Student: One proline on the target catches my eye, because the binder's third loop gathers around it. The target is an XRE family transcriptional regulator from Nocardioides, perhaps only one domain of it, and the binder is a nanobody. Here are the two chains, each numbered straight along its own sequence.
Target: MATPEHVLMSDAIFLSMSGEGRRLRERADVSVPEVAAAAGTDVLTLLRWETGQVLPSGSQSMDWARVVHVLRCREPASHDALDGSCPCS
Starting nanobody: QVQLQESGGGLVQPGGSLRLSCTASESIFKLVYVGWYRQISGKERELVARINIFIDTTDYSDSVKGRFTITRDNTKNTVYLQMNSLKRGDTAVYYCNAELVVGDEYYDIWGQGTQVTVSS
Which residues meet at that proline, and what surrounds it?

Tutor: It is the target's Pro33, at the start of a helix. In the starting model, the binder's Val101, Asp104 and Tyr106, all in CDR3, touch it, and Tyr106 also hydrogen-bonds to its backbone. Nearby, Val32 and Tyr33 in CDR1 meet the target's Ala37, while CDR2 lays Phe54 and Ile55 over a largely greasy surface that includes the target's Val67. Everything we say about structure or binding is computed from modelled complexes, not measured.

Student: Start with Asn52Glu. Asn52 is in CDR2, and its side chain hydrogen-bonds to the backbone of the target's Ala38. How does this candidate compare with the template in affinity for the target?

Tutor: It is predicted to fall far short, so the template stays as it was. The model finds no reliable placement for Glu52, so there are no new contacts to read. A likely reason is that glutamate is larger and negatively charged, and does not replace asparagine's hydrogen bond.

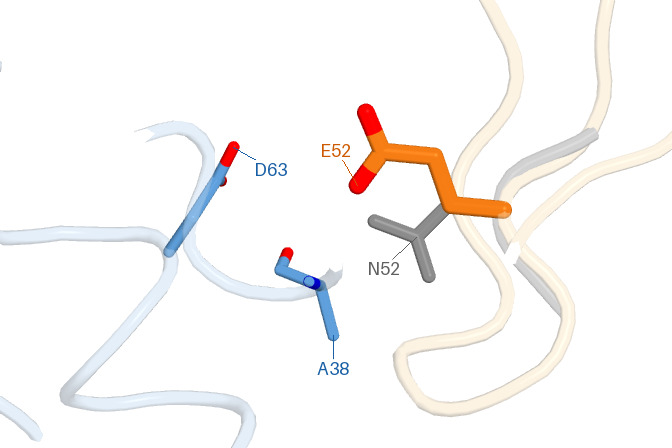
Close-up of Asn52Glu laid onto the earlier design's pose, with the old side chain gray, the new one orange, and the target's Ala38 and Asp63 blue. The close-ups each come from a single predicted structure, whose polar contacts are dashed; only those that persist from model to model count as bonds in the text.

Student: Next is Thr57Ser, also in CDR2. Thr57 only grazes the target's Arg66. Does binding to the target drop?

Tutor: Yes, a drop is predicted, a plain one, and the template is kept. Ser57 has no dependable modelled position. Serine lacks threonine's methyl group, so a little surface may be lost near Arg66, but so light a contact does not really explain the result.

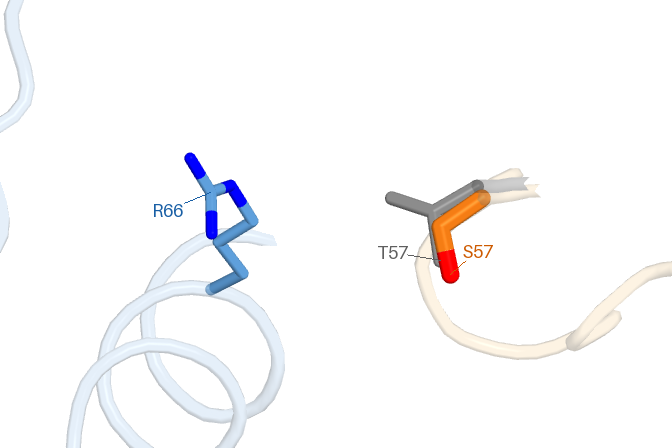
Close-up of Thr57Ser with the target's Arg66.

Student: Now Ile55Tyr. Ile55 in CDR2 rests against the target's Asp63, Arg66 and Val67. Is the change harmful or helpful to the complex?

Tutor: Harmful, by a wide margin, according to the prediction. The template is unchanged. Tyr55 cannot be placed with any confidence. Tyrosine is bulkier than isoleucine and brings a polar hydroxyl, so it probably suits this spot less well than a compact, greasy side chain.

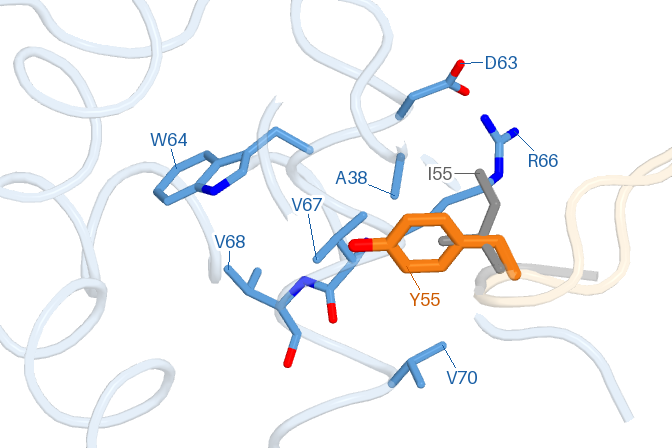
Close-up of Ile55Tyr laid onto the earlier design's pose, with the target's Ala38, Asp63, Trp64, Arg66, Val67, Val68 and Val70.

Student: Beside it in CDR2 is Phe54, which covers the target's Val30, Glu34, Ala38, Val67, Val70, Leu71 and Arg74. How does the Phe54Trp candidate compare with the template?

Tutor: It is predicted to outperform it by a plain margin, so Trp54 is carried forward. Trp54 keeps Val30, Glu34, Ala38, Val67 and Leu71, though Val70 and Arg74 leave its modelled contacts. The binder's Thr57 now rests on the target's Arg66. The larger aromatic surface of tryptophan may suit this greasy patch, even with fewer neighbors listed.

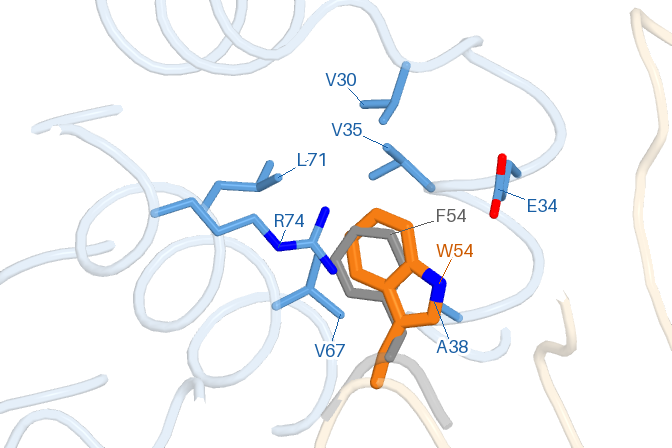
Close-up of Phe54Trp with the target's Val30, Glu34, Val35, Ala38, Val67, Leu71 and Arg74.

Student: Then take Trp54Ile on this new template. Trp54 touches the target residues you just named. Does binding drop?

Tutor: Yes, a large drop is predicted, and Trp54 stays. The model gives Ile54 no trustworthy position. Isoleucine is greasy too, but it is smaller and has no aromatic ring, so it probably covers the patch less fully.

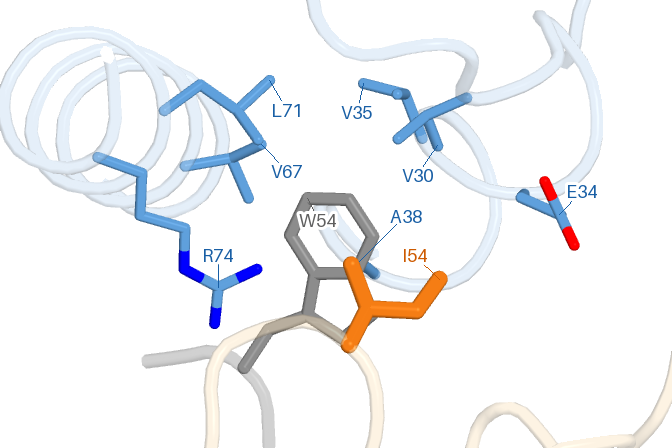
Close-up of Trp54Ile with the target's Val30, Glu34, Val35, Ala38, Val67, Leu71 and Arg74.

Student: Moving to CDR1, Val32Gln replaces a valine that sits against the target's Ala37 and Ala38. Harmful or helpful?

Tutor: Harmful, and strongly so, in the prediction. The template keeps Val32. Gln32 has no settled place in the model. Glutamine is polar, and burying it against two alanines probably costs more than it returns.

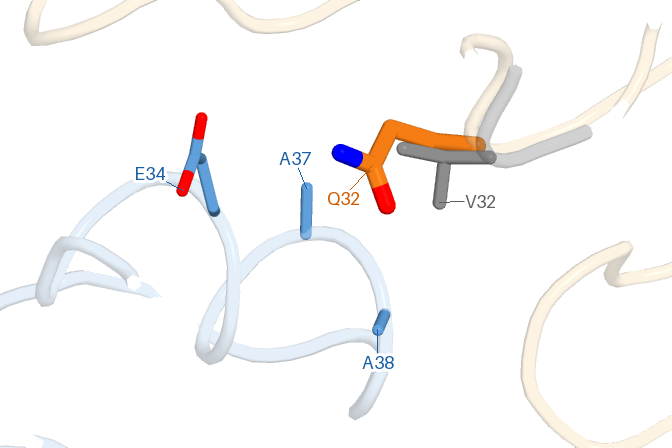
Close-up of Val32Gln with the target's Glu34, Ala37 and Ala38.

Student: What about Glu99Leu in CDR3? Glu99 has no steady contact with the target. How does this candidate compare with the template in affinity?

Tutor: The prediction has it ahead by a plain margin, so the template now carries Leu99 as well as Trp54. The contacts do not explain why. Leu99 makes only a faint touch on the target's Ala37, while other modelled contacts disappear: Thr57 with Arg66, Asp104 with Pro33, and Tyr106's hydrogen bond to the Pro33 backbone. Exchanging a charged side chain for a greasy one near an alanine may help, but that is a tentative reading.

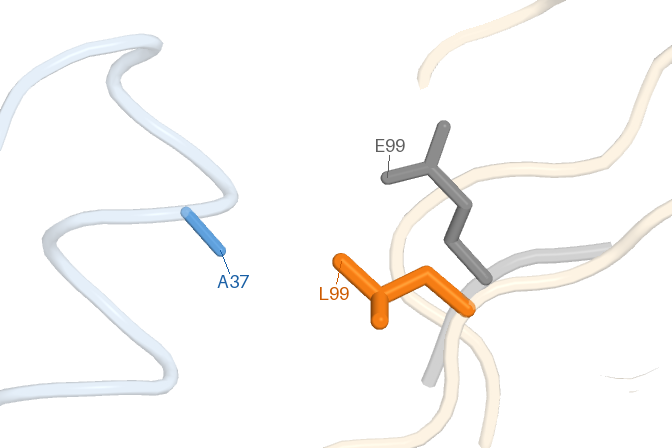
Close-up of Glu99Leu with the target's Ala37.

Student: Back in CDR1, Tyr33Ile removes a tyrosine whose side chain hydrogen-bonds to the backbone of the target's Ala37. Judge it: does binding drop?

Tutor: Yes, the prediction shows a plain drop, and the template keeps Tyr33. Ile33 makes no steady contact with the target. Isoleucine's side chain cannot form a hydrogen bond, so losing that link is the likely cause.

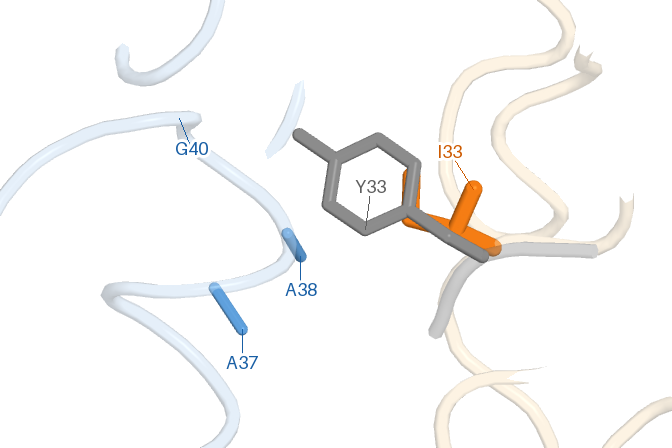
Close-up of Tyr33Ile with the target's Ala37, Ala38 and Gly40.

Student: In CDR3, Val101 lies against the target's Pro33 and Glu34. Is Val101Lys harmful or helpful?

Tutor: Harmful, with a large predicted loss, so Val101 remains. Lys101 has no position the model can support. One might hope its positive charge would pair with Glu34, but the prediction shows no such benefit. A long, charged side chain is probably a poor substitute for valine beside Pro33.

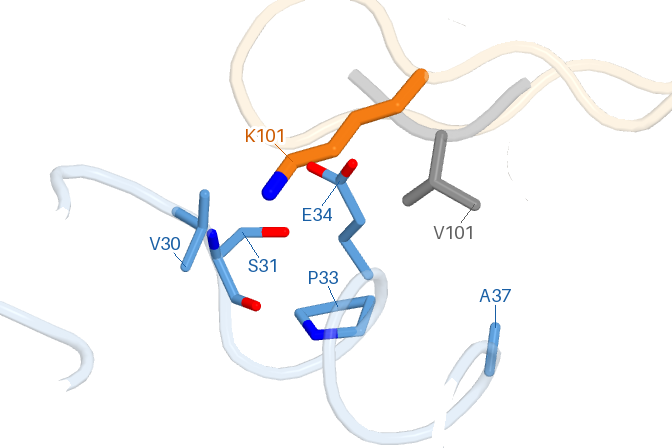
Close-up of Val101Lys laid onto the earlier design's pose, with the target's Val30, Ser31, Pro33, Glu34 and Ala37.

Student: Then Val101Pro keeps that position greasy, where valine touches Pro33 and Glu34. How does it compare with the template?

Tutor: It too is predicted to fall far short, and the template is unchanged. Pro101 still meets Glu34 but no longer touches Pro33. That lost contact fits the result, and proline's rigidity may also disturb the loop, so being nonpolar does not seem to be enough here.

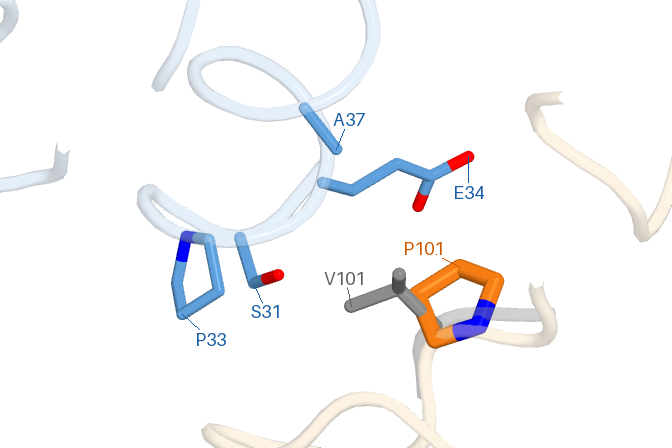
Close-up of Val101Pro with the target's Ser31, Pro33, Glu34 and Ala37.

Student: Also in CDR3, Tyr106 sits against Pro33 in the current template. With Tyr106Leu, does binding to the target drop?

Tutor: Yes, a plain drop is predicted, so Tyr106 stays. Yet Leu106 touches both Pro33 and Ala37, and the binder's Trp54 gains a hydrogen bond to the target's Glu34. Against that, Val101 loses Pro33, and the backbone of Gly103 loses its hydrogen bond to the target's Ser31. Those losses, or the missing aromatic ring, may outweigh the gains; the model cannot separate them.

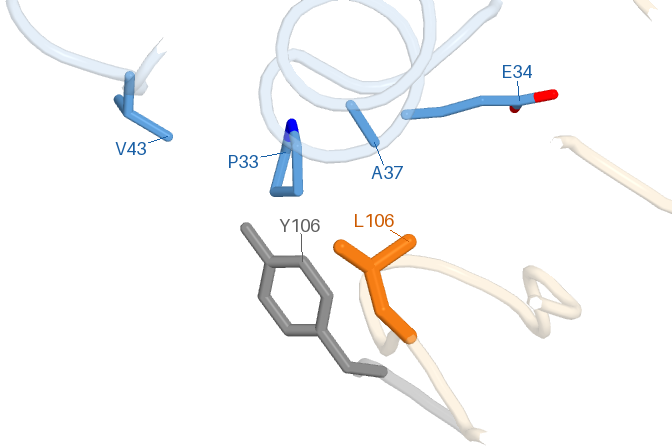
Close-up of Tyr106Leu with the target's Pro33, Glu34, Ala37 and Val43.

Student: Trp54Phe restores the original residue in CDR2, but now alongside Leu99. Trp54 currently touches Val30, Glu34, Ala38, Val67, Leu71 and Arg74. Harmful or helpful?

Tutor: Harmful, to a plain degree, in the prediction, and Trp54 is retained. Phe54 keeps most of those neighbors, exchanging Arg74 for Val70. Phenylalanine is still aromatic but smaller, which may be why it trails tryptophan without falling as far as isoleucine did.

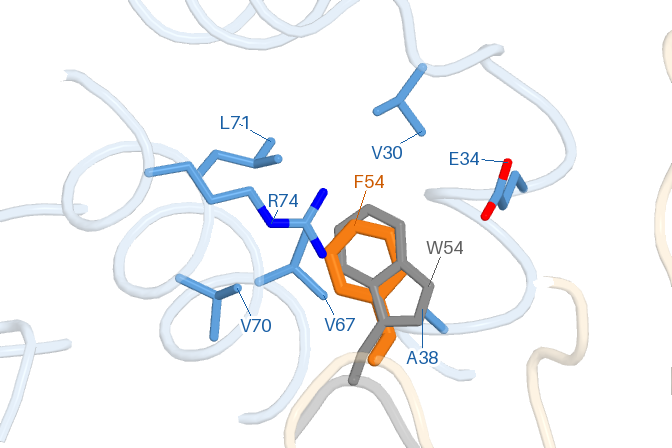
Close-up of Trp54Phe with the target's Val30, Glu34, Ala38, Val67, Val70, Leu71 and Arg74.

Student: Return to Ile55, which rests on Asp63, Arg66 and Val67. How does Ile55Arg compare with the template in affinity?

Tutor: It is predicted to be far weaker, so Ile55 stays. Arg55 cannot be placed reliably. Arginine is long and positively charged, and the target's own Arg66 lies close by, so both size and charge probably count against it.

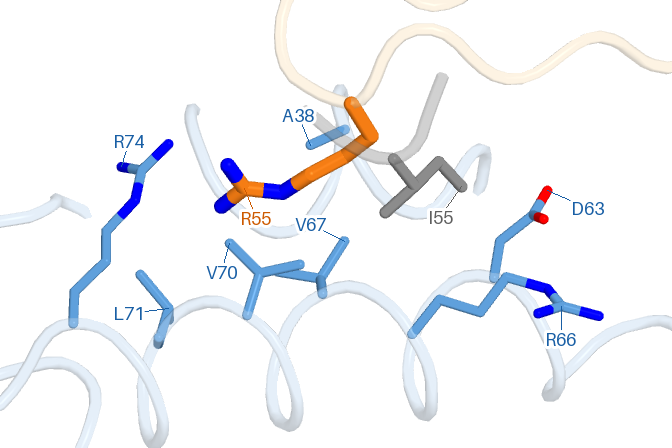
Close-up of Ile55Arg with the target's Ala38, Asp63, Arg66, Val67, Val70, Leu71 and Arg74.

Student: Ile55Lys puts a different positive charge against the same three target residues. Does binding drop?

Tutor: Yes, and the predicted drop is again large. The template does not change. Lys55 has no dependable position either. Asp63 might have offered lysine an opposite charge, but any such attraction does not appear to make up for losing isoleucine's compact, greasy surface.

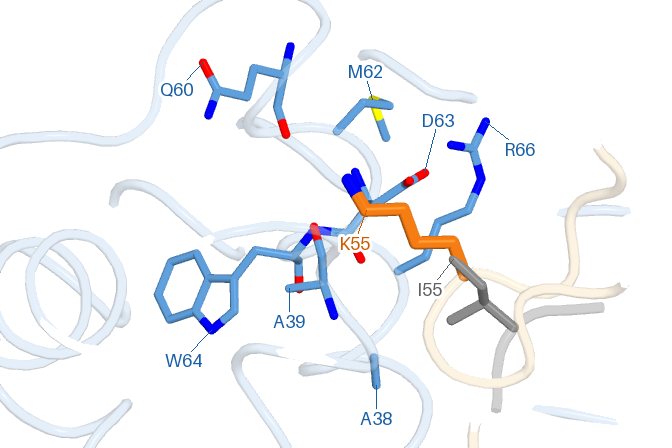
Close-up of Ile55Lys laid onto the earlier design's pose, with the target's Ala38, Ala39, Gln60, Met62, Asp63, Trp64 and Arg66.

Student: Gly103 in CDR3 uses its backbone to hydrogen-bond to the target's Ser31. Is Gly103Ser harmful or helpful?

Tutor: Harmful, by a plain margin, as predicted, so Gly103 is kept. Ser103 holds no steady contact with the target, although Asp104 regains Pro33. Even a small added side chain may disturb the backbone's fit here.

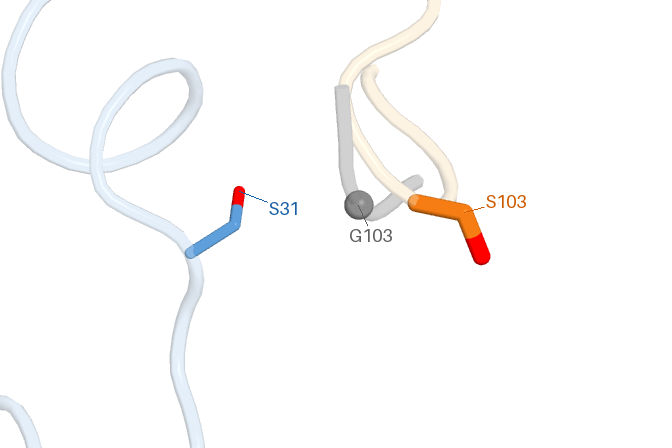
Close-up of Gly103Ser with the target's Ser31.

Student: Trp54Val tries another small greasy residue in place of the tryptophan, which spans Val30, Glu34, Ala38, Val67, Leu71 and Arg74. How does it compare?

Tutor: It is expected to fall far short of the template, which keeps Trp54. The model offers no credible placement for Val54. As with isoleucine, the side chain is nonpolar but small and without a ring, so the patch is probably left poorly covered.

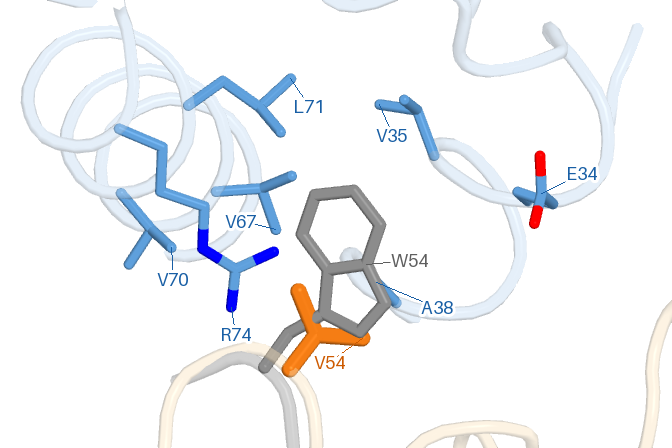
Close-up of Trp54Val with the target's Glu34, Val35, Ala38, Val67, Val70, Leu71 and Arg74.

Student: Gly103Glu places a charged side chain where the glycine's backbone bonds to Ser31. Does binding drop?

Tutor: Yes, a plain drop is predicted, and Gly103 remains. Glu103 has no steady target contact. Asp104 returns to Pro33, and Tyr106 regains its hydrogen bond to the Pro33 backbone, yet neither rescues the candidate. As with serine, the added side chain probably costs the backbone its link to Ser31.

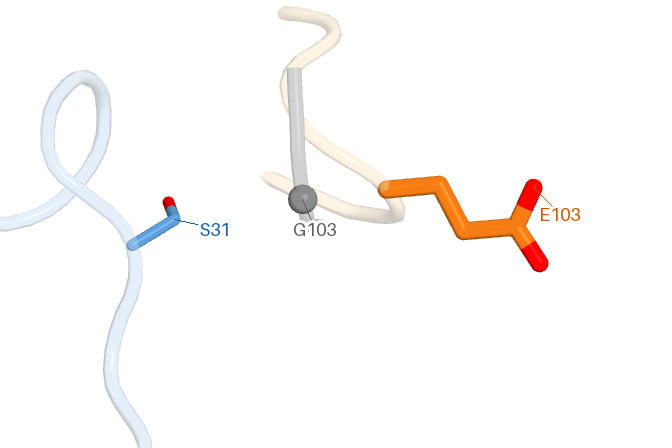
Close-up of Gly103Glu with the target's Ser31.

Student: And Asn52His, at the CDR2 asparagine that hydrogen-bonds to the backbone of Ala38: harmful or helpful?

Tutor: Harmful, with a large predicted loss, so the template stands. His52 has no reliable modelled position. Histidine can form hydrogen bonds, but it is bulkier than asparagine and probably cannot take over the same role in this space.

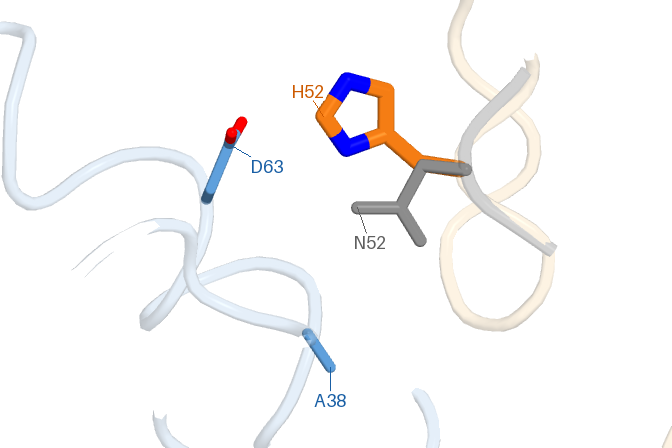
Close-up of Asn52His with the target's Ala38 and Asp63.

Student: So which design finishes as the overall best?

Tutor: The template carrying Phe54Trp + Glu99Leu, which is predicted to bind far better than the starting nanobody. Its interface is modelled with confidence, though whether it binds in reality is unknown.
Final design: QVQLQESGGGLVQPGGSLRLSCTASESIFKLVYVGWYRQISGKERELVARINIWIDTTDYSDSVKGRFTITRDNTKNTVYLQMNSLKRGDTAVYYCNALLVVGDEYYDIWGQGTQVTVSS

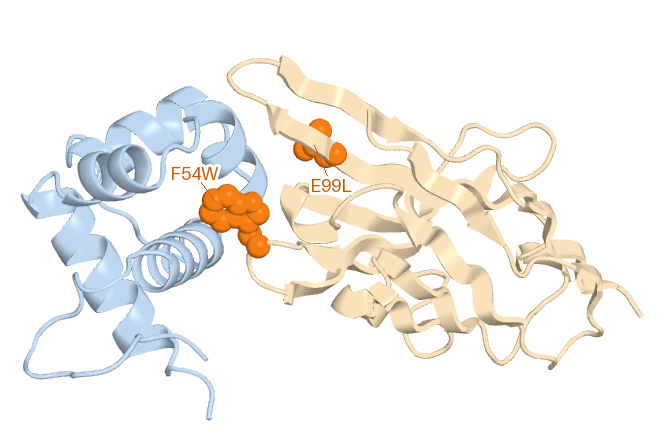
The whole final complex, with the target pale blue, the binder pale orange, and the side chains that differ from the start shown as orange spheres.

Student: What, then, does this target want from a binder?

Tutor: At position 54, the predictions favor a large aromatic side chain over the patch around the target's Val67 and Leu71: tryptophan ahead of phenylalanine, with isoleucine and valine far behind. At 55, they favor compact, greasy isoleucine; tyrosine, arginine and lysine all lose heavily, and a nearby Asp63 is no reason to expect a positive charge to help.

Student: And the polar contacts?

Tutor: They favor keeping Asn52 and Tyr33, whose side chains hydrogen-bond to the backbones of the target's Ala38 and Ala37. Neither glutamate nor histidine replaces the asparagine, and isoleucine does not replace the tyrosine. Gly103 is best left without a side chain, since both serine and glutamate lose its backbone bond to Ser31.

Student: What about the proline we began with?

Tutor: Around Pro33, they favor valine at 101, where both lysine and proline do badly, and tyrosine at 106, where leucine is weaker despite touching the target. In CDR1, valine at 32 suits the target's alanines better than polar glutamine. Two lessons are less certain. Threonine at 57 is favored over serine, though its contact is slight, and leucine at 99 is favored over glutamate for reasons the contacts leave open. Overall, avoid placing charge or extra bulk where a small, close-fitting residue already works, and don't judge a change by its number of contacts alone.